# Tuning a minibinder against a DUF4760 protein

A phenylalanine, set on a helix among many polar and charged neighbors, marked the binding site on a DUF4760 domain-containing protein from Alteromonadales. The starting design was a helical minibinder of 72 residues. None of these binders was made or tested, so all structures and binding effects are predictions.

Target sequence: MTKFEIAITTLFTGFVIGQTTDFIKYKWQISRQKKALKSEIKSIQSDFSEKAERIKQVASELTRFHIGFSVPGKISTHIFEKCYPEVAPYLSENERKSIITIYNHVQHFNDEVAKEDRTTLEQAQRSLVKMYSQVVFGYDTASHFLENGGDKLFLQETDKIDRINDEIQKFANSWLL

Starting binder: MTKRERLEELLAIIRAEDIPYLSGMFNAVMDQADDEKTAEEALRLFRKRLAAGKLKLSKETIEELRAKIEAN

Predicted complex (target, then binder):
């Protein structure tokens, strides 16, 4: 092999190795970010369950004692805010729809928590029902995504959605007295 | 008018009644119905749910929804 052939081969090999290394690091970063996002969704699923129980407790106290209630704490979305923009191009359409829906339930719950228009018993009870509706649907949407990997959308679970609405309506009717 | 815009129009009629227990369902449906195919499916399921009496709405709201659906 001539000195010229060795020099060209070395330059080309170094370029190929450098490009391959950068590509592998990028794919590994995307994989890590996907795992972090899924882990946050699992945490949010648990948070939704805990908020649902807290809301029922607060509603019971509010109805029985006619006193002010402690506003539930917000749910954190830190990983979504940092990772979703980079991960989104590498998700399927149904995965993106499912993830956005889960985090929009979190946002609607947090927005309702942040409202200051709970000055009457009726306003407080209505706010609790809105919070409960968001966390129950949030829980079931997150559960569906975690079980199905985004293959099917939760909106297609018509019997389950109808049962969830019936449960929330029963909650509203039992506590809005 | 797109299928999503039509869905929003129908849901706006229900939102005027301000029924708190439906807020989660509406958000879940609208967020997933963000293209023409899924919006068409959501509209189909909404009409089916309305016809079956699954939504506990006032008579006035039901009549308004039916009138709006028939106009299209």
């Amino acid at each position: 092999m001539t000195k010229f052939e060795i020099a060209i081969t070395t330059l080309f090999t170094g370029f190929v190795i450098g490009q391959t290394t950068d590509f592998i690091k990028y794919k590994w970063q995307i994989s890590r970010q996907k795992k972090a996002l899924k882990s946050e969704i699992k945490s949010i699923q648990s948070d939704f369950s805990e908020k649902a129980e807290r809301i029922k407790q607060v509603a019971s106290e509010l109805t029985r004692f006619h006193i002010g209630f402690s506003v539930p704490g917000k749910i954190s979305t830190h990983i979504f805010e940092k990772c979703y923009p980079e991960v989104a191009p590498y998700l399927s359409e149904n995965e993106r729809k499912s993830i956005i829906t889960i985090y929009n339930h979190v946002q609607h719950f947090n927005d309702e928590v942040a409202k200051e228009d709970r000055t009457t018993l009726e306003q407080a009870q209505r706010s609790l029902v809105k919070m409960y509706s968001q966390v129950v649907f949030g829980y079931d949407t997150a559960s569906h995504f975690l079980e199905n990997g985004g293959d099917k959308l939760f909106l297609q679970e018509t019997d389950k959605i109808d049962r969830i609405n019936d449960e929330i309506q029963k909650f509203a009717n039992s506590w809005l007295l | 008018m797109t299928k999503r815009e039509r869905l929003e129009e129908l849901l706006a009629i229900i939102r005027a009644e301000d029924i708190p227990y439906l807020s989660g369902m509406f958000n879940a449906v609208m967020d997933q119905a963000d293209d023409e195919k899924t919006a068409e499916e959501a509209l189909r399921l909404f009409r089916k749910r309305l016809a079956a009496g699954k939504l506990k709405l006032s008579k006035e709201t039901i009549e308004e929804l039916r009138a709006k659906i028939e106009a299209n």

Residues numbered up to 72 below belong to the binder, and all higher numbers to the target. The binder's second helix lay across the site, near that phenylalanine, Phe137, with its third helix and nearby loops adding contacts.

## 1. M25Q

In simulations of the complex, the M25Q variant was predicted to bind less favorably than the starting design. Met25, in the second helix, had packed against Phe137, Ile161 and Asn165. Glutamine still reached the first two and hydrogen-bonded to Asn165, but a polar amide was probably a poorer partner for this largely hydrophobic patch. Met25 stayed.

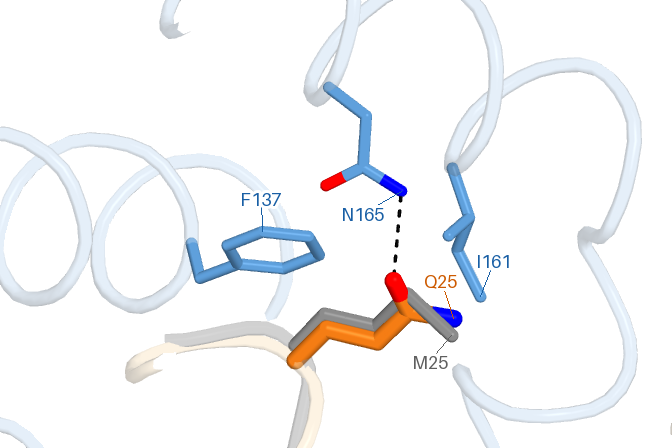
M25Q beside target Phe137, Ile161 and Asn165, with the old side chain gray, the new one orange and target residues blue. The close-ups each come from a single predicted structure, whose polar contacts are dashed; the text follows the consensus of the predictions, so the two can differ.

## 2. Y21P, S23K, G24E, N27R

With Y21P, S23K, G24E and N27R applied, binding was predicted to weaken sharply, and no reliable pose emerged. The original second-helix residues had hydrogen-bonded to Ser133, Gln134 and His108, and Tyr21 had packed on Ile168 and Gln169. Proline can disrupt a helix, and replacing glycine can crowd a close approach, but no single mutation could be blamed. All were dropped.

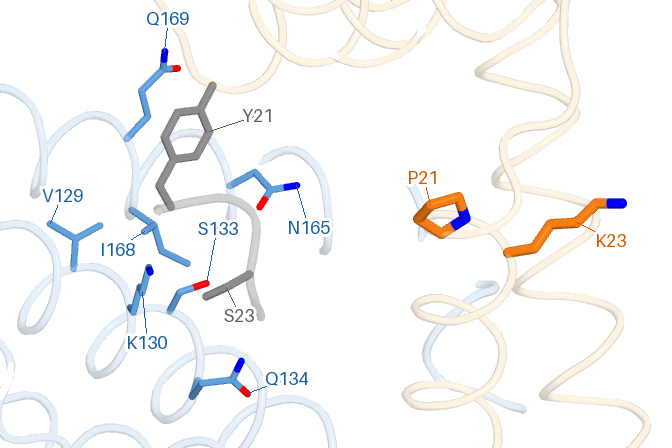
Y21P and S23K overlaid on the earlier pose, near target Ser133, Gln134, Ile168 and Gln169.

## 3. Y21R

The Y21R variant was expected to bind far less strongly, and it too could not be placed with confidence. Tyr21 had lain against Ile168 and Gln169, hydrogen-bonding to Gln169 and, through the backbone, to Ser133. A flexible, charged arginine was presumably a poor substitute for that flat ring, so tyrosine stayed.

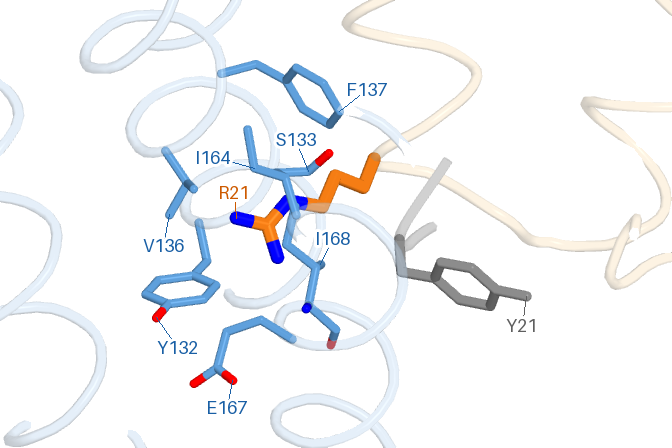
Y21R overlaid on the earlier pose, near target Ser133, Phe137 and Ile168.

## 4. D35N, K54L, K56S

The D35N, K54L, K56S variant was computed to bind far less favorably than the best design so far, with no dependable pose. Among these loop residues, Asp35 had formed a salt bridge with Lys97, Lys54 had grazed Asp162, and Lys56 had packed on Gln169. Removing both lysines near an acidic stretch of the target may have hurt, though these modest contacts hardly explained so large a loss. The variant was discarded.

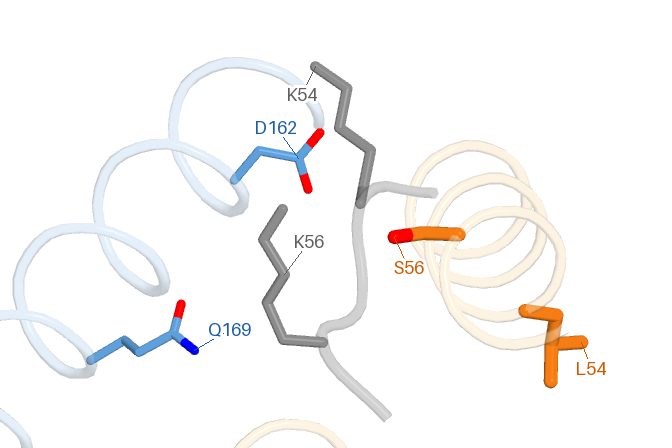
K54L and K56S overlaid on the earlier pose, near target Asp162 and Gln169.

## 5. D18S, M25W, L45Y

With D18S, M25W and L45Y applied, binding was predicted to strengthen. In the third helix, Leu45 had packed only on Thr158. Tyrosine also reached Ile161 and Asp162 and hydrogen-bonded to Asp162 and Asn165, a good use of a ring tipped with a hydroxyl. Trp25 kept a hydrophobic side chain against Phe137 and Ile161. In the loop, Ser18 gave up salt bridges to Arg126 and Lys130 but hydrogen-bonded to Arg126. The credit could not be divided, and all three were carried forward.

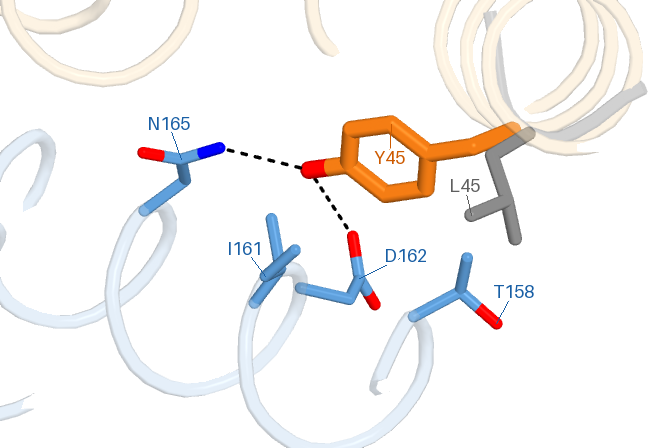
L45Y beside target Thr158, Ile161, Asp162 and Asn165, with the earlier binder overlaid on the variant's pose.

## 6. P20V, D31S, Y45F, K54E

The P20V, D31S, Y45F, K54E variant was expected to bind much less strongly, and its pose was uncertain. Pro20 had packed on Arg126, Val129 and Lys130, and Asp31 had hydrogen-bonded to Asn104. Phenylalanine lacked the hydroxyl of Tyr45, while Glu54 put a negative charge where lysine now paired with Asp162 and Asp166. Any of these could have contributed, and none was kept.

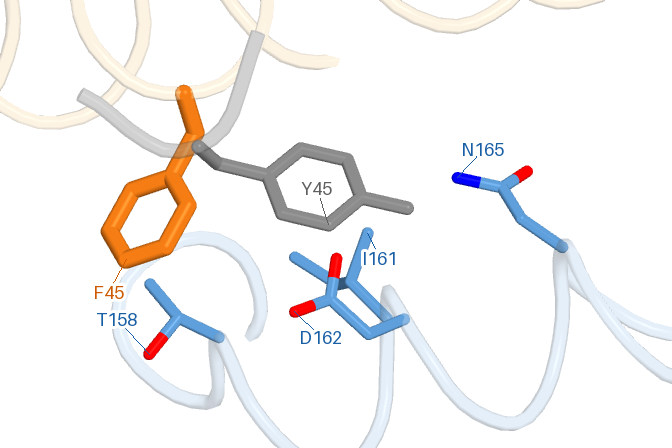
Y45F beside target Thr158, Ile161, Asp162 and Asn165.

## 7. A28T

In simulations, the A28T variant was predicted to bind more favorably than the best design so far. Ala28, in the second helix, had packed on Phe137, whereas threonine hydrogen-bonded to His105. Since this was the only mutation, the predicted gain belonged to it, most likely because a small side chain could now offer the histidine a polar partner. Thr28 was carried forward.

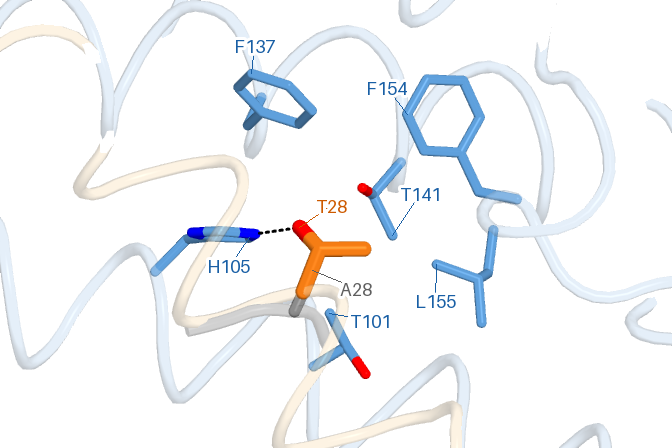
A28T among target Thr101, His105, Phe137 and Leu155.

## 8. N27K, K48R, K54R

With N27K, K48R and K54R applied, binding was expected to weaken. Lys27 packed along Asn104, His105 and His108 but lost the hydrogen bond from Asn27 to His108. Arg48, in the third helix, only brushed Thr158 and Asp159. Arg54 kept both salt bridges but lost a backbone hydrogen bond to Gln169. The added packing apparently did not repay the lost bonds, and the variant was set aside.

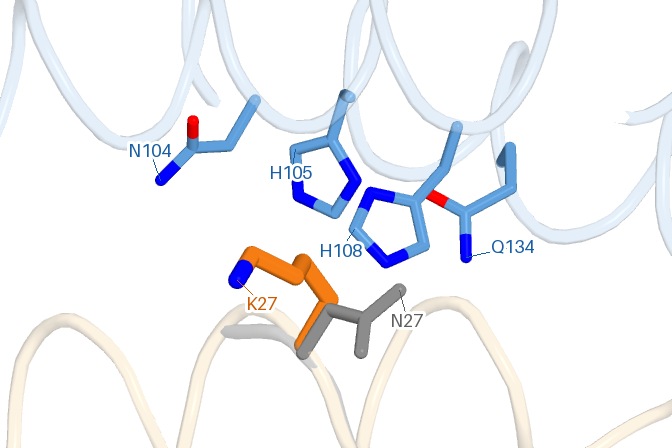
N27K beside target Asn104, His105, His108 and Gln134.

## 9. I19V, S23D, F26I, I69L

The I19V, S23D, F26I, I69L variant was predicted to bind more strongly, although the contacts did not explain why. Val19 only grazed Arg126, and positions 26 and 69 made no lasting contact with the target. Asp23 lost serine's hydrogen bonds to Gln134 and sat lightly against Lys130, Ser133 and Gln134. Attraction to Lys130 or better packing within the binder might have helped. All four were carried forward.

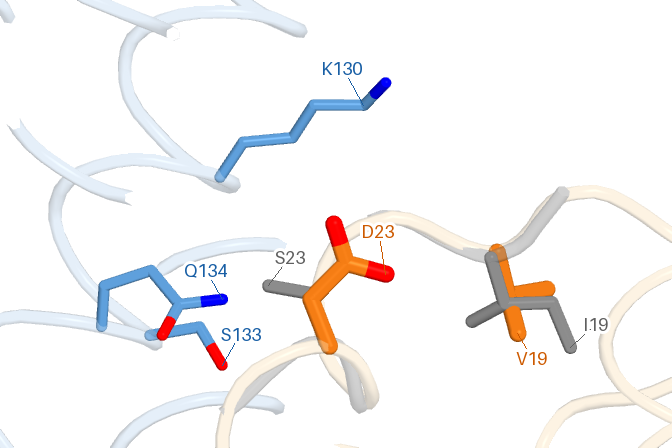
S23D and I19V, with target Lys130, Ser133 and Gln134.

## 10. Y21H, N27D, D35N

The Y21H, N27D, D35N variant was computed to bind about as favorably as the best design so far. His21 lost Ile168 but kept a ring against Gln169 and Ala172, and hydrogen-bonded to Gln169. Asp27 switched its hydrogen bond from His108 to Gln134. Asn35 gave up the Lys97 salt bridge but also escaped the like charge of Glu93. These trades may have cancelled, and none was adopted.

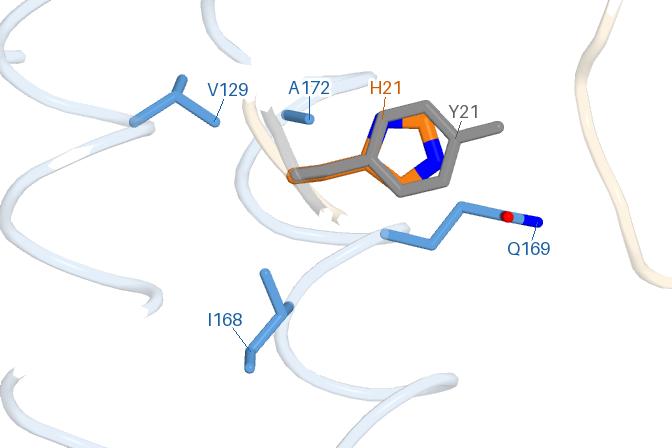
Y21H beside target Val129, Ile168, Gln169 and Ala172.

## 11. Q32I, D34Y, E41K, R49S

With Q32I, D34Y, E41K and R49S applied, binding was predicted to weaken. Gln32, ending the second helix, had hydrogen-bonded to Thr101 and the Leu155 backbone, whereas isoleucine merely packed on Leu155. Tyr34 traded a Lys97 salt bridge for packing on Lys97 and Leu153. In the third helix, Lys41 lost a faint contact with Gln156, and Ser49 lost arginine's salt bridges to Asp162 and Asp166. Shedding so many polar interactions plausibly caused the decline, and the variant was dropped.

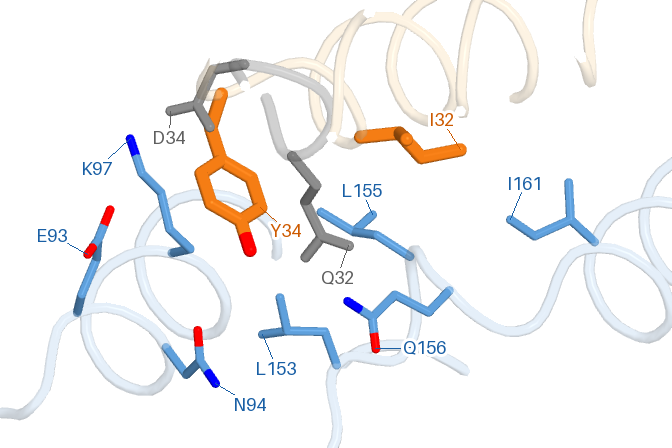
Q32I and D34Y near target Glu93, Lys97, Leu153 and Leu155.

## 12. T28V, D31E, A33I, K56R

The T28V, D31E, A33I, K56R variant was expected to bind far less strongly. Valine, shaped like threonine but without a hydroxyl, packed on Phe137, Phe154 and Leu155 and lost the His105 hydrogen bond. Glu31 preserved aspartate's contacts, Ile33 only brushed Lys97 and Leu155, and Arg56 left Gln169 to hydrogen-bond with Asn173. Position 28 was a reasonable suspect, though it was not isolated. Nothing was kept.

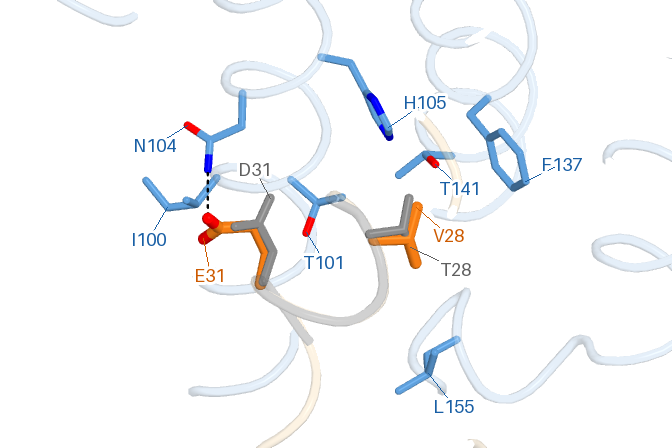
T28V and D31E near target Thr101, Asn104, His105 and Phe137.

## 13. T28I, Q32L, R49N

In simulations, the T28I, Q32L, R49N variant was predicted to bind far less favorably than the best design so far. Ile28 packed widely, including on His105, Phe137 and Leu155, but could not replace threonine's hydrogen bond. Leu32 likewise lost glutamine's hydrogen bonds, and Asn49 lost both salt bridges. Extra hydrophobic contact again seemed a poor exchange for polar pairing, and the variant was discarded.

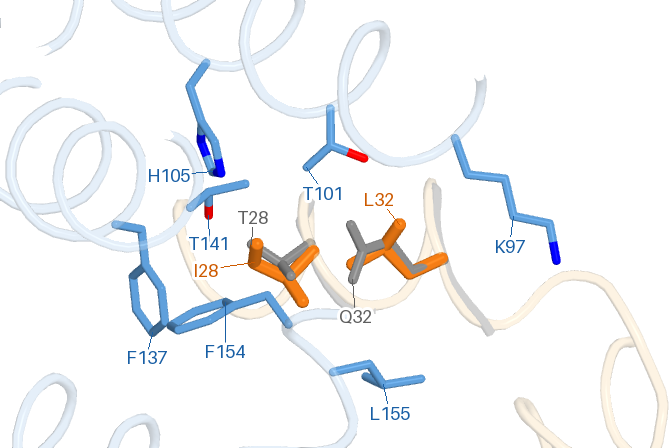
Q32L and T28I near target Lys97, Thr101, His105, Phe137 and Leu155.

## 14. Y21K, D23L, N27E, K56F

With Y21K, D23L, N27E and K56F applied, binding was expected to weaken. Lys21 kept the Ser133 backbone bond but lost Ile168, and Leu23 packed on Lys130 with no charge to complement it. Glu27 hydrogen-bonded to both Asn104 and His108, while Phe56 packed on Gln169 as lysine had. Losing the ring at 21 or the charge at 23 may have outweighed the added bond. None was carried forward.

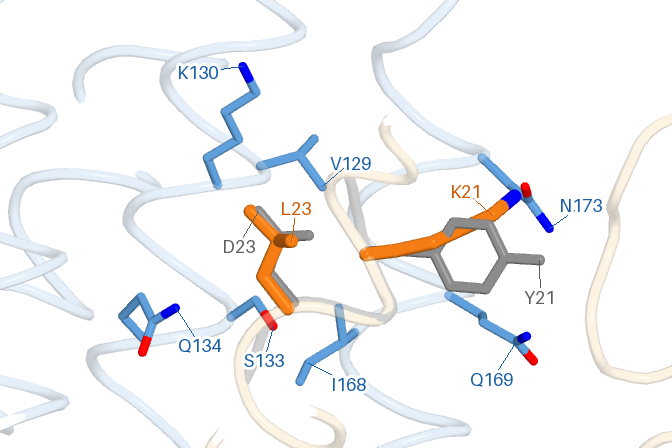
Y21K and D23L near target Lys130, Ser133, Ile168 and Gln169.

## 15. L55A

The L55A variant was predicted to bind about as strongly as the best design so far. Leu55, in a loop, had made no lasting contact with the target, and alanine only grazed Gln169. The side chain seemed to matter little to the interface, and leucine stayed.

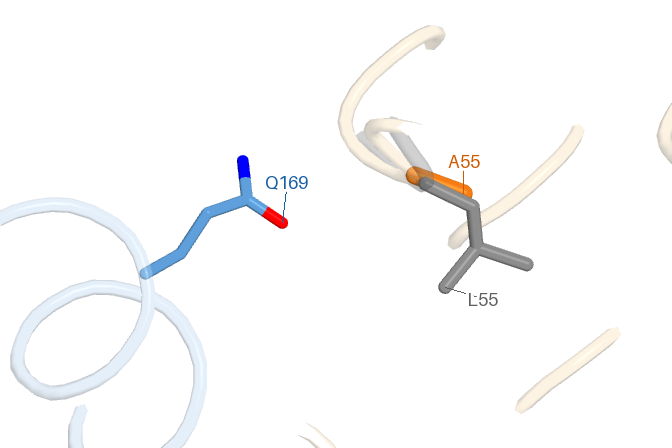
L55A near target Gln169.

## What the target wants from a binder

The best design overall was variant 9, carrying D18S, I19V, S23D, M25W, F26I, A28T, L45Y and I69L. It had a confidently modelled interface and was predicted to bind far better than the starting design.

Final binder: MTKRERLEELLAIIRAESVPYLDGWINTVMDQADDEKTAEEALRYFRKRLAAGKLKLSKETIEELRAKLEAN

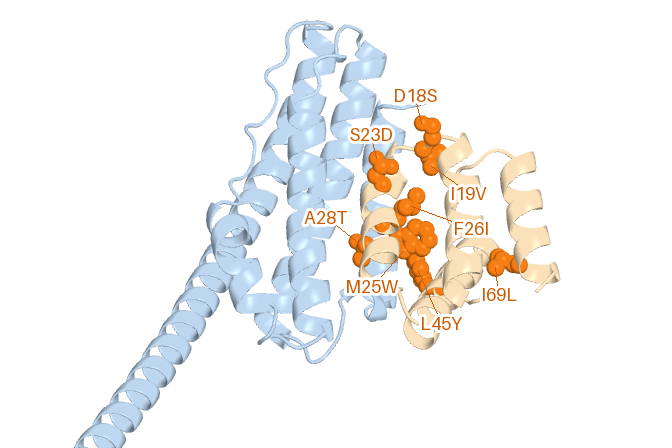
The final complex, with the target pale blue, the binder pale orange and side chains that differ from the start as orange spheres.

The predictions favored a second helix combining hydrophobic packing with well-placed polar groups. Single mutations gave the clearest evidence: tyrosine over arginine at 21 against Ile168 and Gln169, a hydrophobic residue over glutamine at 25 against Phe137, and threonine over alanine at 28 beside His105.

Grouped mutations, less decisively, supported keeping Pro20 and Gly24, along with hydrogen-bonding side chains at 27, 31 and 32 for His108, Asn104, Thr101 and the Leu155 backbone. Beyond that helix, the predictions favored Tyr45 against Asp162 and Asn165, and positive charges at 49 and 54 facing Asp162 and Asp166. They argued against removing the ring at 21, stripping those charges, or replacing the polar groups at 28 and 32 with purely hydrophobic side chains.